# Antibody recognition of a TusA family sulfurtransferase

The site on this TusA family sulfurtransferase from the TACK group poses a problem of mixed chemistry. Its strands interleave hydrophobic side chains with glutamates and lysines, and an adjoining helix adds further polar groups. A binder must cover the nonpolar patches while compensating any charges it shields from water.

Target sequence: MDIEKLDVRGKMCPLPVAFTKRKLDAMASGQLLEVTGEGELEFDNVQRWVKNQGHEVVEASRSGGEFKVLVKKR

Starting antibody Fv: VH: QVQLQQSGPELVRPGVSVKISCKGSGYTNTLYKIHWVKQSHAKSLEWIGVFRFYFGKINYNQKFKGRATMTVDKSSSTAYMELARLTSEDSAIYYCARQDLLTKGPRGMNYWGQGTSVTVSS VL: DIVLTQSPASLAVSLGQRATISCRASESLIYLDENELNWFQQKPGQPPKLLISAASKLASGVPARFIGSGSGTDFSLNIHPVEEDDTAMYFCQQYSNFRYTFGGGTKLEIK

The two are predicted to dock like this:
Amino acid sequence: MDIEKLDVRGKMCPLPVAFTKRKLDAMASGQLLEVTGEGELEFDNVQRWVKNQGHEVVEASRSGGEFKVLVKKR
Amino acid sequence: QVQLQQSGPELVRPGVSVKISCKGSGYTNTLYKIHWVKQSHAKSLEWIGVFRFYFGKINYNQKFKGRATMTVDKSSSTAYMELARLTSEDSAIYYCARQDLLTKGPRGMNYWGQGTSVTVSS
Amino acid sequence: DIVLTQSPASLAVSLGQRATISCRASESLIYLDENELNWFQQKPGQPPKLLISAASKLASGVPARFIGSGSGTDFSLNIHPVEEDDTAMYFCQQYSNFRYTFGGGTKLEIK
Repeated sequence: MDIEKLDVRGKMCPLPVAFTKRKLDAMASGQLLEVTGEGELEFDNVQRWVKNQGHEVVEASRSGGEFKVLVKKR
Repeated sequence: QVQLQQSGPELVRPGVSVKISCKGSGYTNTLYKIHWVKQSHAKSLEWIGVFRFYFGKINYNQKFKGRATMTVDKSSSTAYMELARLTSEDSAIYYCARQDLLTKGPRGMNYWGQGTSVTVSS
Repeated sequence: DIVLTQSPASLAVSLGQRATISCRASESLIYLDENELNWFQQKPGQPPKLLISAASKLASGVPARFIGSGSGTDFSLNIHPVEEDDTAMYFCQQYSNFRYTFGGGTKLEIK
């Protein structure tokens, strides 16, 4: 029910991925995390890293230079 | 256990609008998308658009943008698609389809309504 | 828009044999190492039913004799062994960038 939130807008590579990792490491399996960030490169980087770690990208969206990625912890 | 019930058949004249409803059941959350799909007389399938419920975003097929309007009433779990300025080429079966974001296994258009026949006749 | 071309338009296959349906995309469907292609079955008088997502992942309740394969722009659906209940239209569908298109469909008949 509750979805964890992480805002990495204003962070430059590699911080969005690093903060996403730190947040997910503190979460239980099956929990949901919404990551808010900016930039097309970081949109792909966060998703790629999440998938490479075995987590699931449940949904993703971009608007106005910002993005949101919904992740399900493995 | 998810079931989608669409509104009944429509017979209308050219130039009017039609609004089709798609009522869901068995919903447990808002983590899903609702698609609308047209199937013409040649059996071809054409995607109209998707309502992405979690982020509140709508994506339309360019061919229908400006004529199709998709809305959702969360309280009744009902999605709507209104198609304006109908011509005979809009005569088709229209489906709603639900894509669950948290369903175990493969995700896609997992659940489909029974279809709504629209006939545009002069 | 990405165009999906299916072949053949129709085929008739003897019971127990193999049916092969091809789907070619006008551009690569790979995003972050996943092929964004689904397969659907539509029996007469029924809505479409999801068979396979991500080119090869079998949907719940779908028999293992349905096998999706391919990558990039070239995909296939194999049905082996073919059963009488497999008489249907089959559609590929791509979902790249939240824009969806369907192939033209392939009619499968059991002779």

Numbering is sequential along each chain; binder residues are labelled heavy or light, and all others belong to the target. Every structure and binding change here is a computational prediction rather than an observation. Each mutant is built from and compared with the running best, initially the starting antibody.

## The helix and the charged rim

The first mutant combines Y to F at heavy position 54 with L to N at light 32 and F to W at light 98. Predicted affinity is much lower. Heavy F54 lacks the hydroxyl that bonded to target E34. Light L32 lay against Q47, R48 and K51 and made a backbone hydrogen bond to K51, whereas asparagine only packs against K51. Either loss could outweigh the contact light W98 adds with E59.

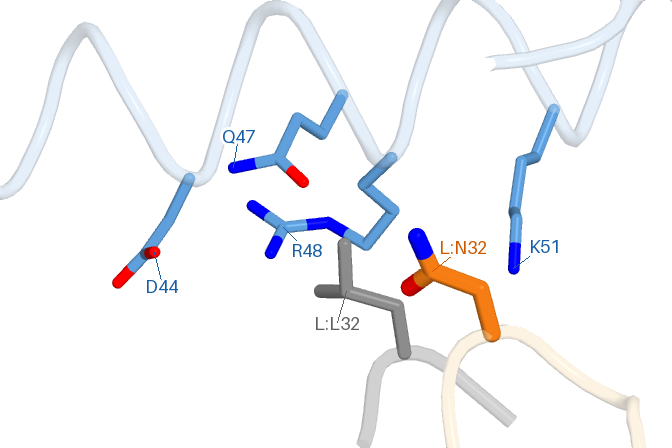
L to N at light 32 beside target Q47, R48 and K51, with the old side chain gray, the new one orange and target residues blue. Throughout, dashed lines are the polar contacts of just the one model drawn; the text follows the consensus of the predictions, so the two can differ.

With T to D at heavy 28, R to P at heavy 107 and D to G at light 33, computed binding goes down. Of these positions, only heavy 107 has a steady contact, and proline forfeits its salt bridge to E56, a plausible cause. Light L32 also loses its bond to K51.

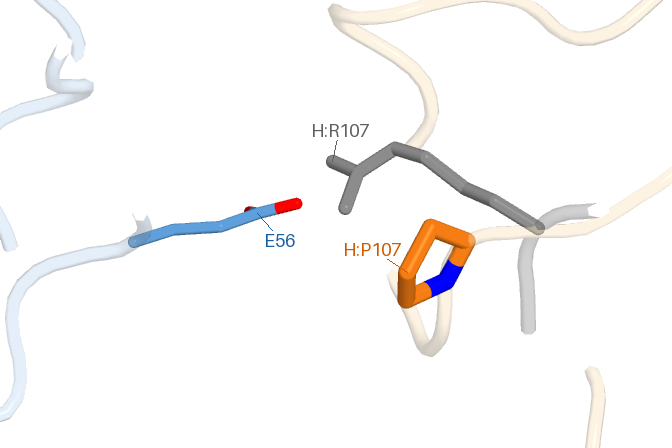
R to P at heavy 107 beside target E56.

L to I at heavy 101, R to N at heavy 107 and Y to F at light 31 are together predicted to be severely damaging. No reliable pose emerges, so explanation rests on the old contacts: asparagine cannot form the E56 salt bridge, and phenylalanine lacks the hydroxyl suited to bonding with D44 and Q47.

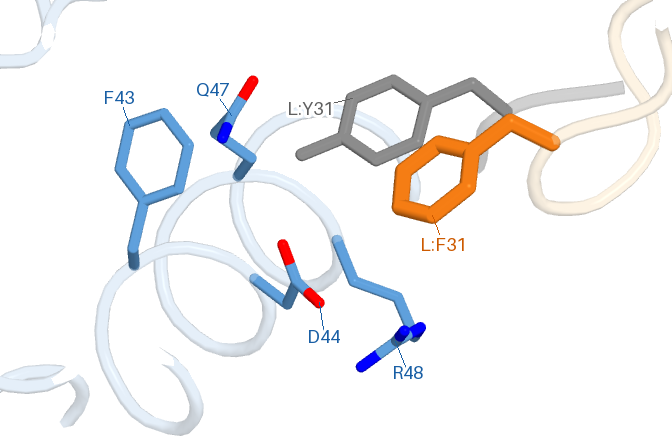
Y to F at light 31, laid onto the earlier pose, near target F43, D44, Q47 and R48.

Combining T to N at heavy 30, R to K at heavy 107 and E to D at light 34 is predicted to strengthen binding, and this mutant becomes the running best. Both charged replacements preserve their salt bridges, heavy K107 to E56 and light D34 to K51. Unlike the arginine, heavy K107 has no close approach to target K72, which may relieve repulsion. Heavy N30 makes no steady contact, while heavy L102 gains packing on M1.

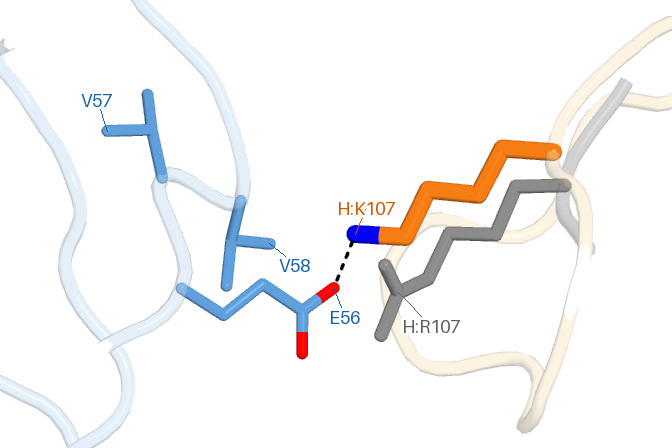
R to K at heavy 107 beside target E56, V57 and V58.

## The strands around target E59

The next mutant carries three heavy mutations: L to V at position 31, K to L at 33 and K to E at 57. The predicted effect is positive, and all three are carried forward. Heavy E57 hydrogen-bonds to S61, which the lysine only grazed, and heavy V31 remains a light contact. Heavy L33 surrenders a salt bridge to E59, perhaps affordable because heavy R52 still pairs with that carboxylate. Elsewhere, heavy N29 reaches M1 and light N97 bonds to R62.

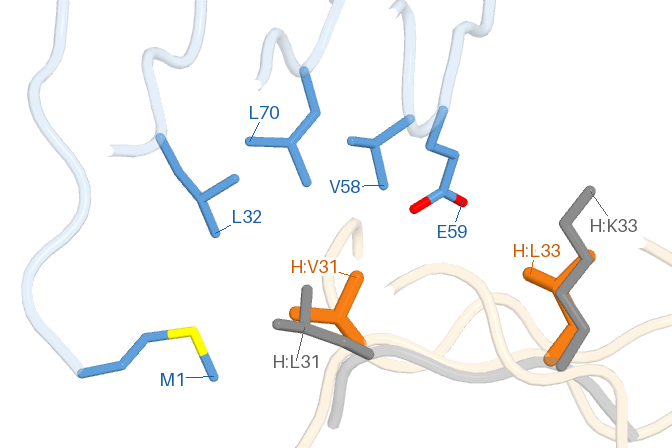
L to V at heavy 31 and K to L at heavy 33 near target M1, L32, V58, E59 and L70.

Alone, T to D at heavy 28 is predicted to be tolerated, with essentially no change, and is not kept. Neither side chain steadily touches the target, suggesting that this mutation contributed little to the earlier decline.

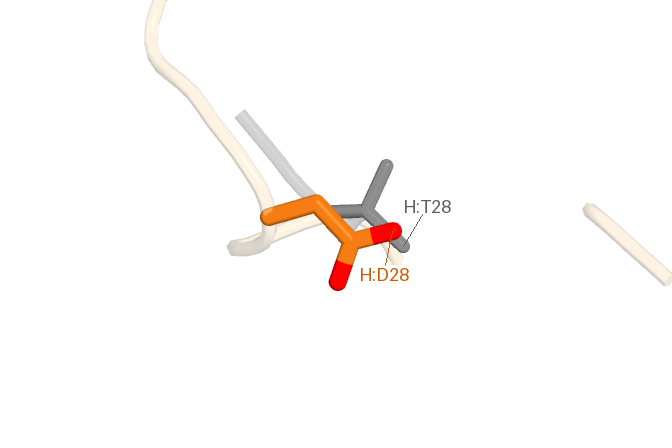
T to D at heavy 28, with no target residue close enough to draw.

Computed binding goes down sharply with N to F at heavy 30, R to L at heavy 52 and F to I at heavy 55. The complex cannot be placed with confidence. Leucine removes the remaining salt bridge to E59, and isoleucine replaces a ring that covered E59, A60, S61 and K68; either could be responsible.

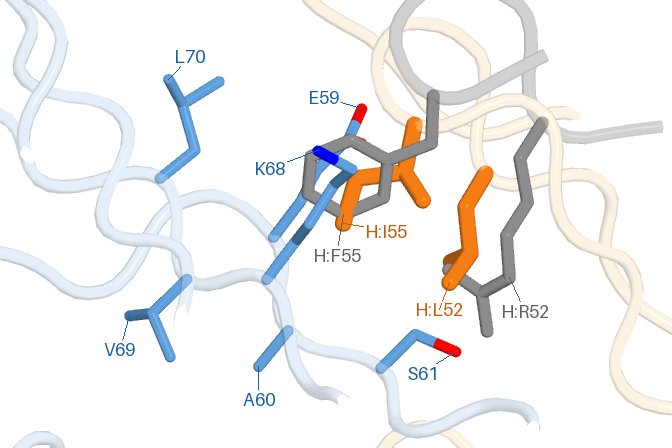
F to I at heavy 55 and R to L at heavy 52 near target E59, A60, S61 and K68.

For F to Y at heavy 55, T to I at heavy 103 and F to G at light 98, the predicted effect is strongly negative. Heavy Y55 keeps K68 but trades E59, A60 and S61 for E34, to which heavy Y54 no longer bonds. Glycine abandons the light ring's packing on F43, A60 and S61, so both contacts with A60 and S61 disappear together. Heavy 103 stays out of contact.

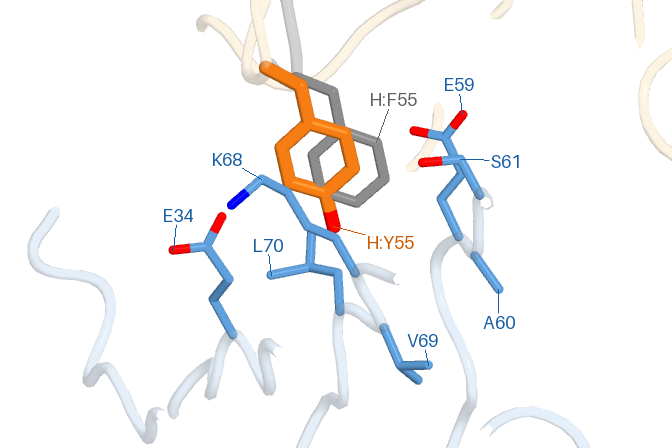
F to Y at heavy 55 near target E34, E59, A60, S61 and K68.

A mutant joining R to V at heavy 52, L to R at light 32 and F to G at light 98 is predicted to weaken binding greatly. Its pose is uncertain. Besides removing the E59 salt bridge and an aromatic contact, it puts a positive charge where leucine lay against R48 and K51, which could be repulsive.

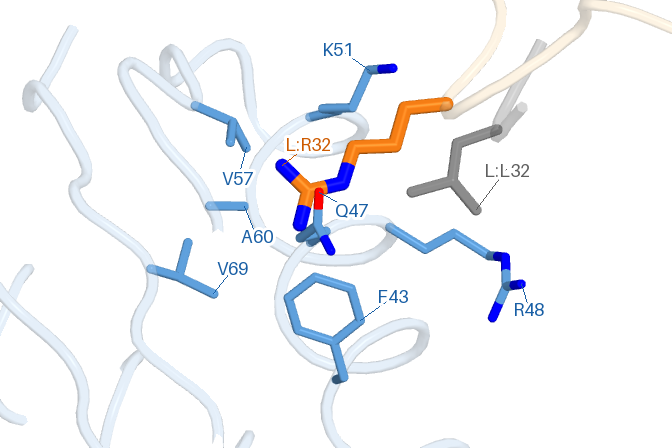
L to R at light 32, laid onto the earlier pose, near target Q47, R48 and K51.

## The hydrophobic patches and target E34

Predicted affinity is far lower with N to W at heavy 29, L to H at heavy 101 and L to M at heavy 102. Heavy H101 shifts from E59 to V58 and bonds to its backbone, but heavy W29 loses M1, and heavy M102 loses the leucine's packing on target M1, L32 and V58. Hydrophobicity alone seems insufficient here; the branched shape of leucine may matter.

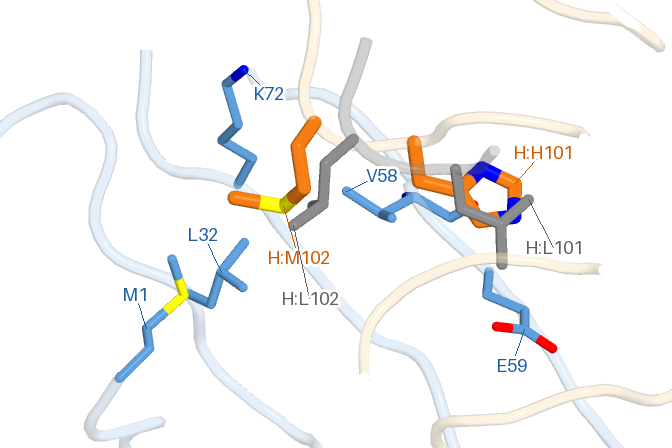
L to M at heavy 102 and L to H at heavy 101 near target M1, L32, V58 and E59.

Y to R at heavy 54, E to D at heavy 57 and L to E at heavy 102 are jointly predicted to be very damaging. Heavy R54 forms a salt bridge with target E34, but leaves L70 and approaches the like charge of K5. Heavy D57 keeps the S61 bond, while heavy E102 retains only M1. Charges appear to be poor substitutes for this nonpolar packing.

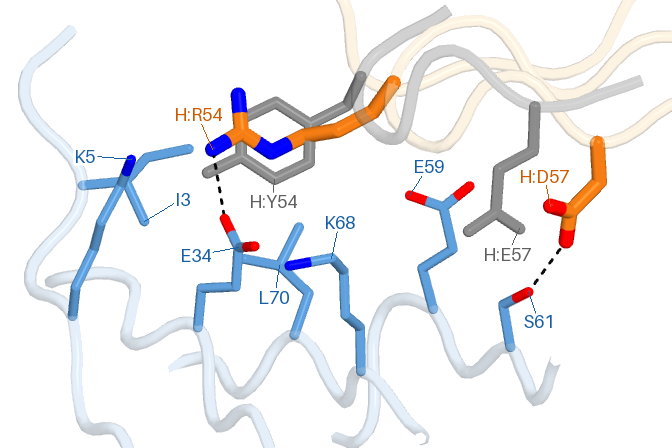
Y to R at heavy 54 and E to D at heavy 57 near target I3, K5, E34, S61 and L70.

Next come Y to G at heavy 54, Y to H at light 31 and F to Y at light 98, for which computed binding goes down. Glycine gives up I3, L70 and the bond to target E34, although heavy F55 spreads onto E34, V69 and L70, perhaps compensating in part. Light H31 loses the bonds to D44 and Q47, and light Y98 packs only against A60.

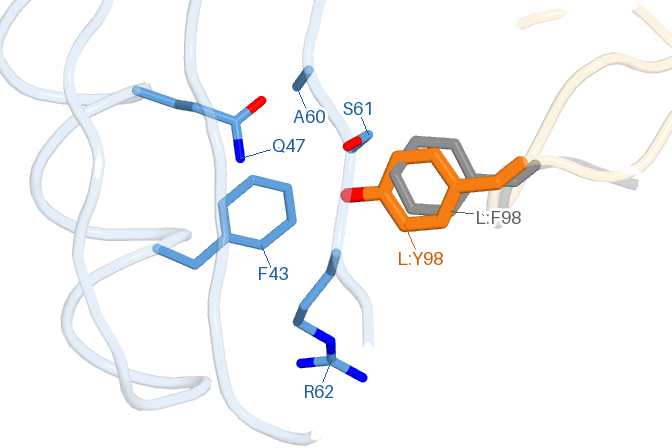
F to Y at light 98 near target F43, A60, S61 and R62.

The combination of Y to R at heavy 54, F to W at heavy 55 and L to T at heavy 102 has a large negative predicted effect. Heavy W55 keeps the old ring's contacts and adds L70 and a bond to target E34. However, heavy R54 again sits near K5, and the small heavy T102 only brushes the patch that leucine covered. These are the likelier liabilities.

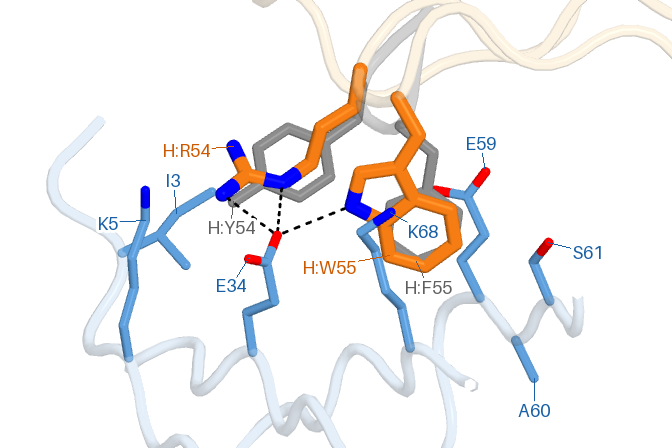
F to W at heavy 55 and Y to R at heavy 54 near target K5, E34, E59 and K68.

## The aromatic contacts and target K72

By itself, F to Y at heavy 55 is predicted to weaken binding substantially. The ring again leaves E59, A60 and S61 for target E34, and heavy Y54 loses both its packing and its bond there. One added hydroxyl thus appears to disrupt two neighbouring contacts.

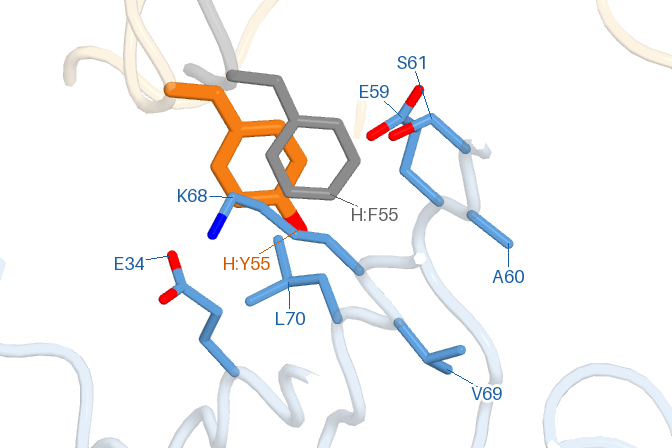
F to Y at heavy 55 near target E34, E59, A60 and S61.

Y to W at heavy 54, Y to N at light 31 and F to T at light 98 leave predicted affinity about level, and the running best stands. Heavy W54 retains I3 and the bond to target E34, while heavy F55 takes up L70. Both light positions lose their steady contacts. The heavy rings may compensate, but the contacts do not fully explain this tolerance.

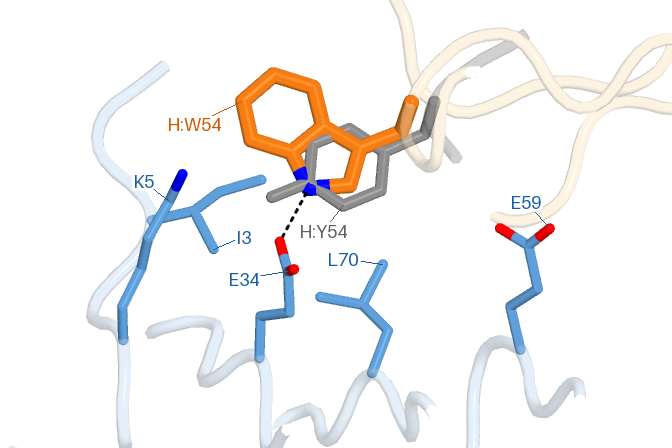
Y to W at heavy 54 near target I3, E34 and L70.

F to Y at light 98, now alone, is predicted to be advantageous and enters the running best. The ring exchanges packing on F43, A60 and S61 for packing on E59 and a hydrogen bond to the A60 backbone. Heavy L102 also gains a backbone bond to K72. These bonds may outweigh lost light-chain contacts, including that with R62. The earlier mutant containing light Y98 lacked the A60 bond, and its other mutations probably masked any benefit.

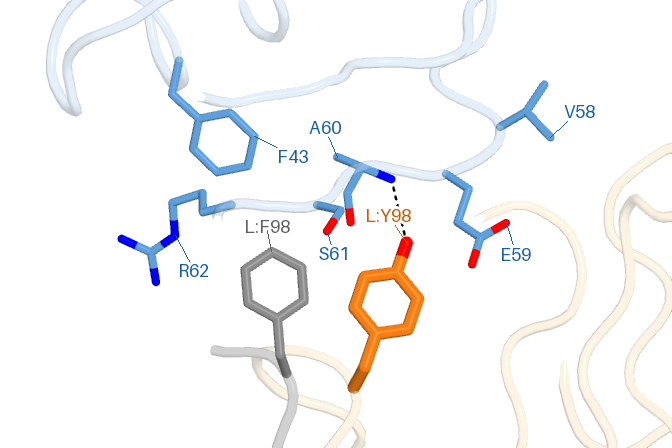
F to Y at light 98 near target F43, E59, A60 and S61.

With L to I at heavy 33, Y to W at heavy 54 and F to P at heavy 55, computed binding goes down steeply. Heavy I33 remains marginal, and heavy W54 still bonds to target E34 but leaves I3. Proline covers only S61 and K68, and heavy R52 loses its bond to the A60 backbone. Since heavy W54 appeared in a tolerated mutant, proline is the stronger suspect.

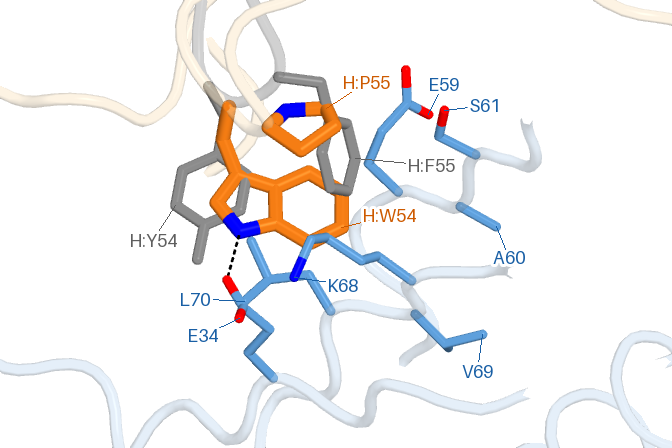
Y to W at heavy 54 and F to P at heavy 55 near target E34, E59, S61 and K68.

Y to I at heavy 32, K to D at heavy 104 and L to F at light 37 are predicted to be neutral overall and are not kept. Heavy D104 gains a salt bridge to K72, while the other two positions remain out of contact. An exposed ion pair may barely repay the cost of displacing water.

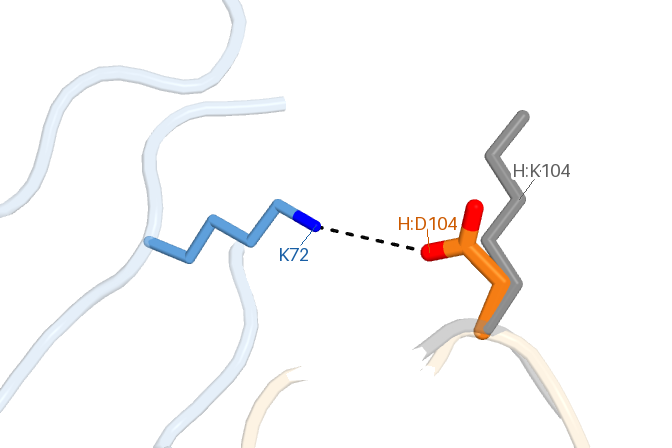
K to D at heavy 104 beside target K72.

## The interface as a whole

The best design carries heavy N30, V31, L33, E57 and K107 with light D34 and Y98. Its modelled interface is confident, and its predicted affinity is far higher than that of the starting antibody.

Final design: VH: QVQLQQSGPELVRPGVSVKISCKGSGYTNNVYLIHWVKQSHAKSLEWIGVFRFYFGEINYNQKFKGRATMTVDKSSSTAYMELARLTSEDSAIYYCARQDLLTKGPKGMNYWGQGTSVTVSS VL: DIVLTQSPASLAVSLGQRATISCRASESLIYLDDNELNWFQQKPGQPPKLLISAASKLASGVPARFIGSGSGTDFSLNIHPVEEDDTAMYFCQQYSNYRYTFGGGTKLEIK

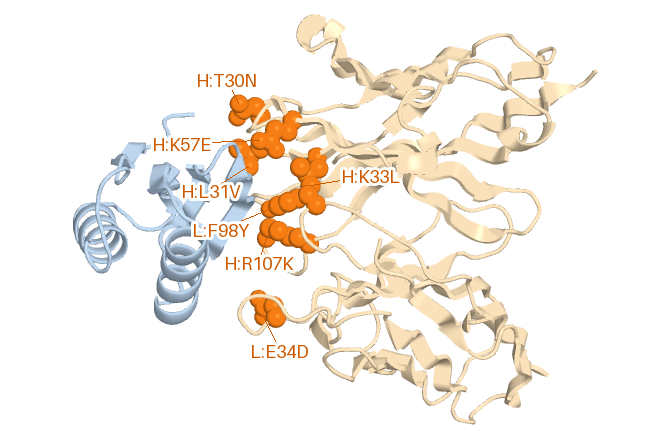
The whole final complex, with the target pale blue, the binder pale orange and side chains that differ from the start as orange spheres.

Across the strands, the predictions favor phenylalanine at heavy 55 over E59, A60, S61 and K68, and leucine at heavy 102 on target M1, L32 and V58. Heavy 54 suits an aromatic residue that can donate a hydrogen bond to target E34. They also favor arginine at heavy 52 for E59 and tyrosine at light 98 for the A60 backbone. Around the edge, they support lysine at heavy 107 for E56, glutamate at heavy 57 for S61, and leucine at light 32 with an acid at light 34 for K51. Light Y31 bonds to the helix but can be replaced in at least one setting.

The clearest change to avoid is tyrosine at heavy 55. Grouped mutations also argue, less decisively, against removing the positive charge at heavy 52 or 107, replacing heavy L102, shrinking heavy F55, or placing arginine beside target K5 or K51. An extra salt bridge does not by itself ensure stronger predicted binding.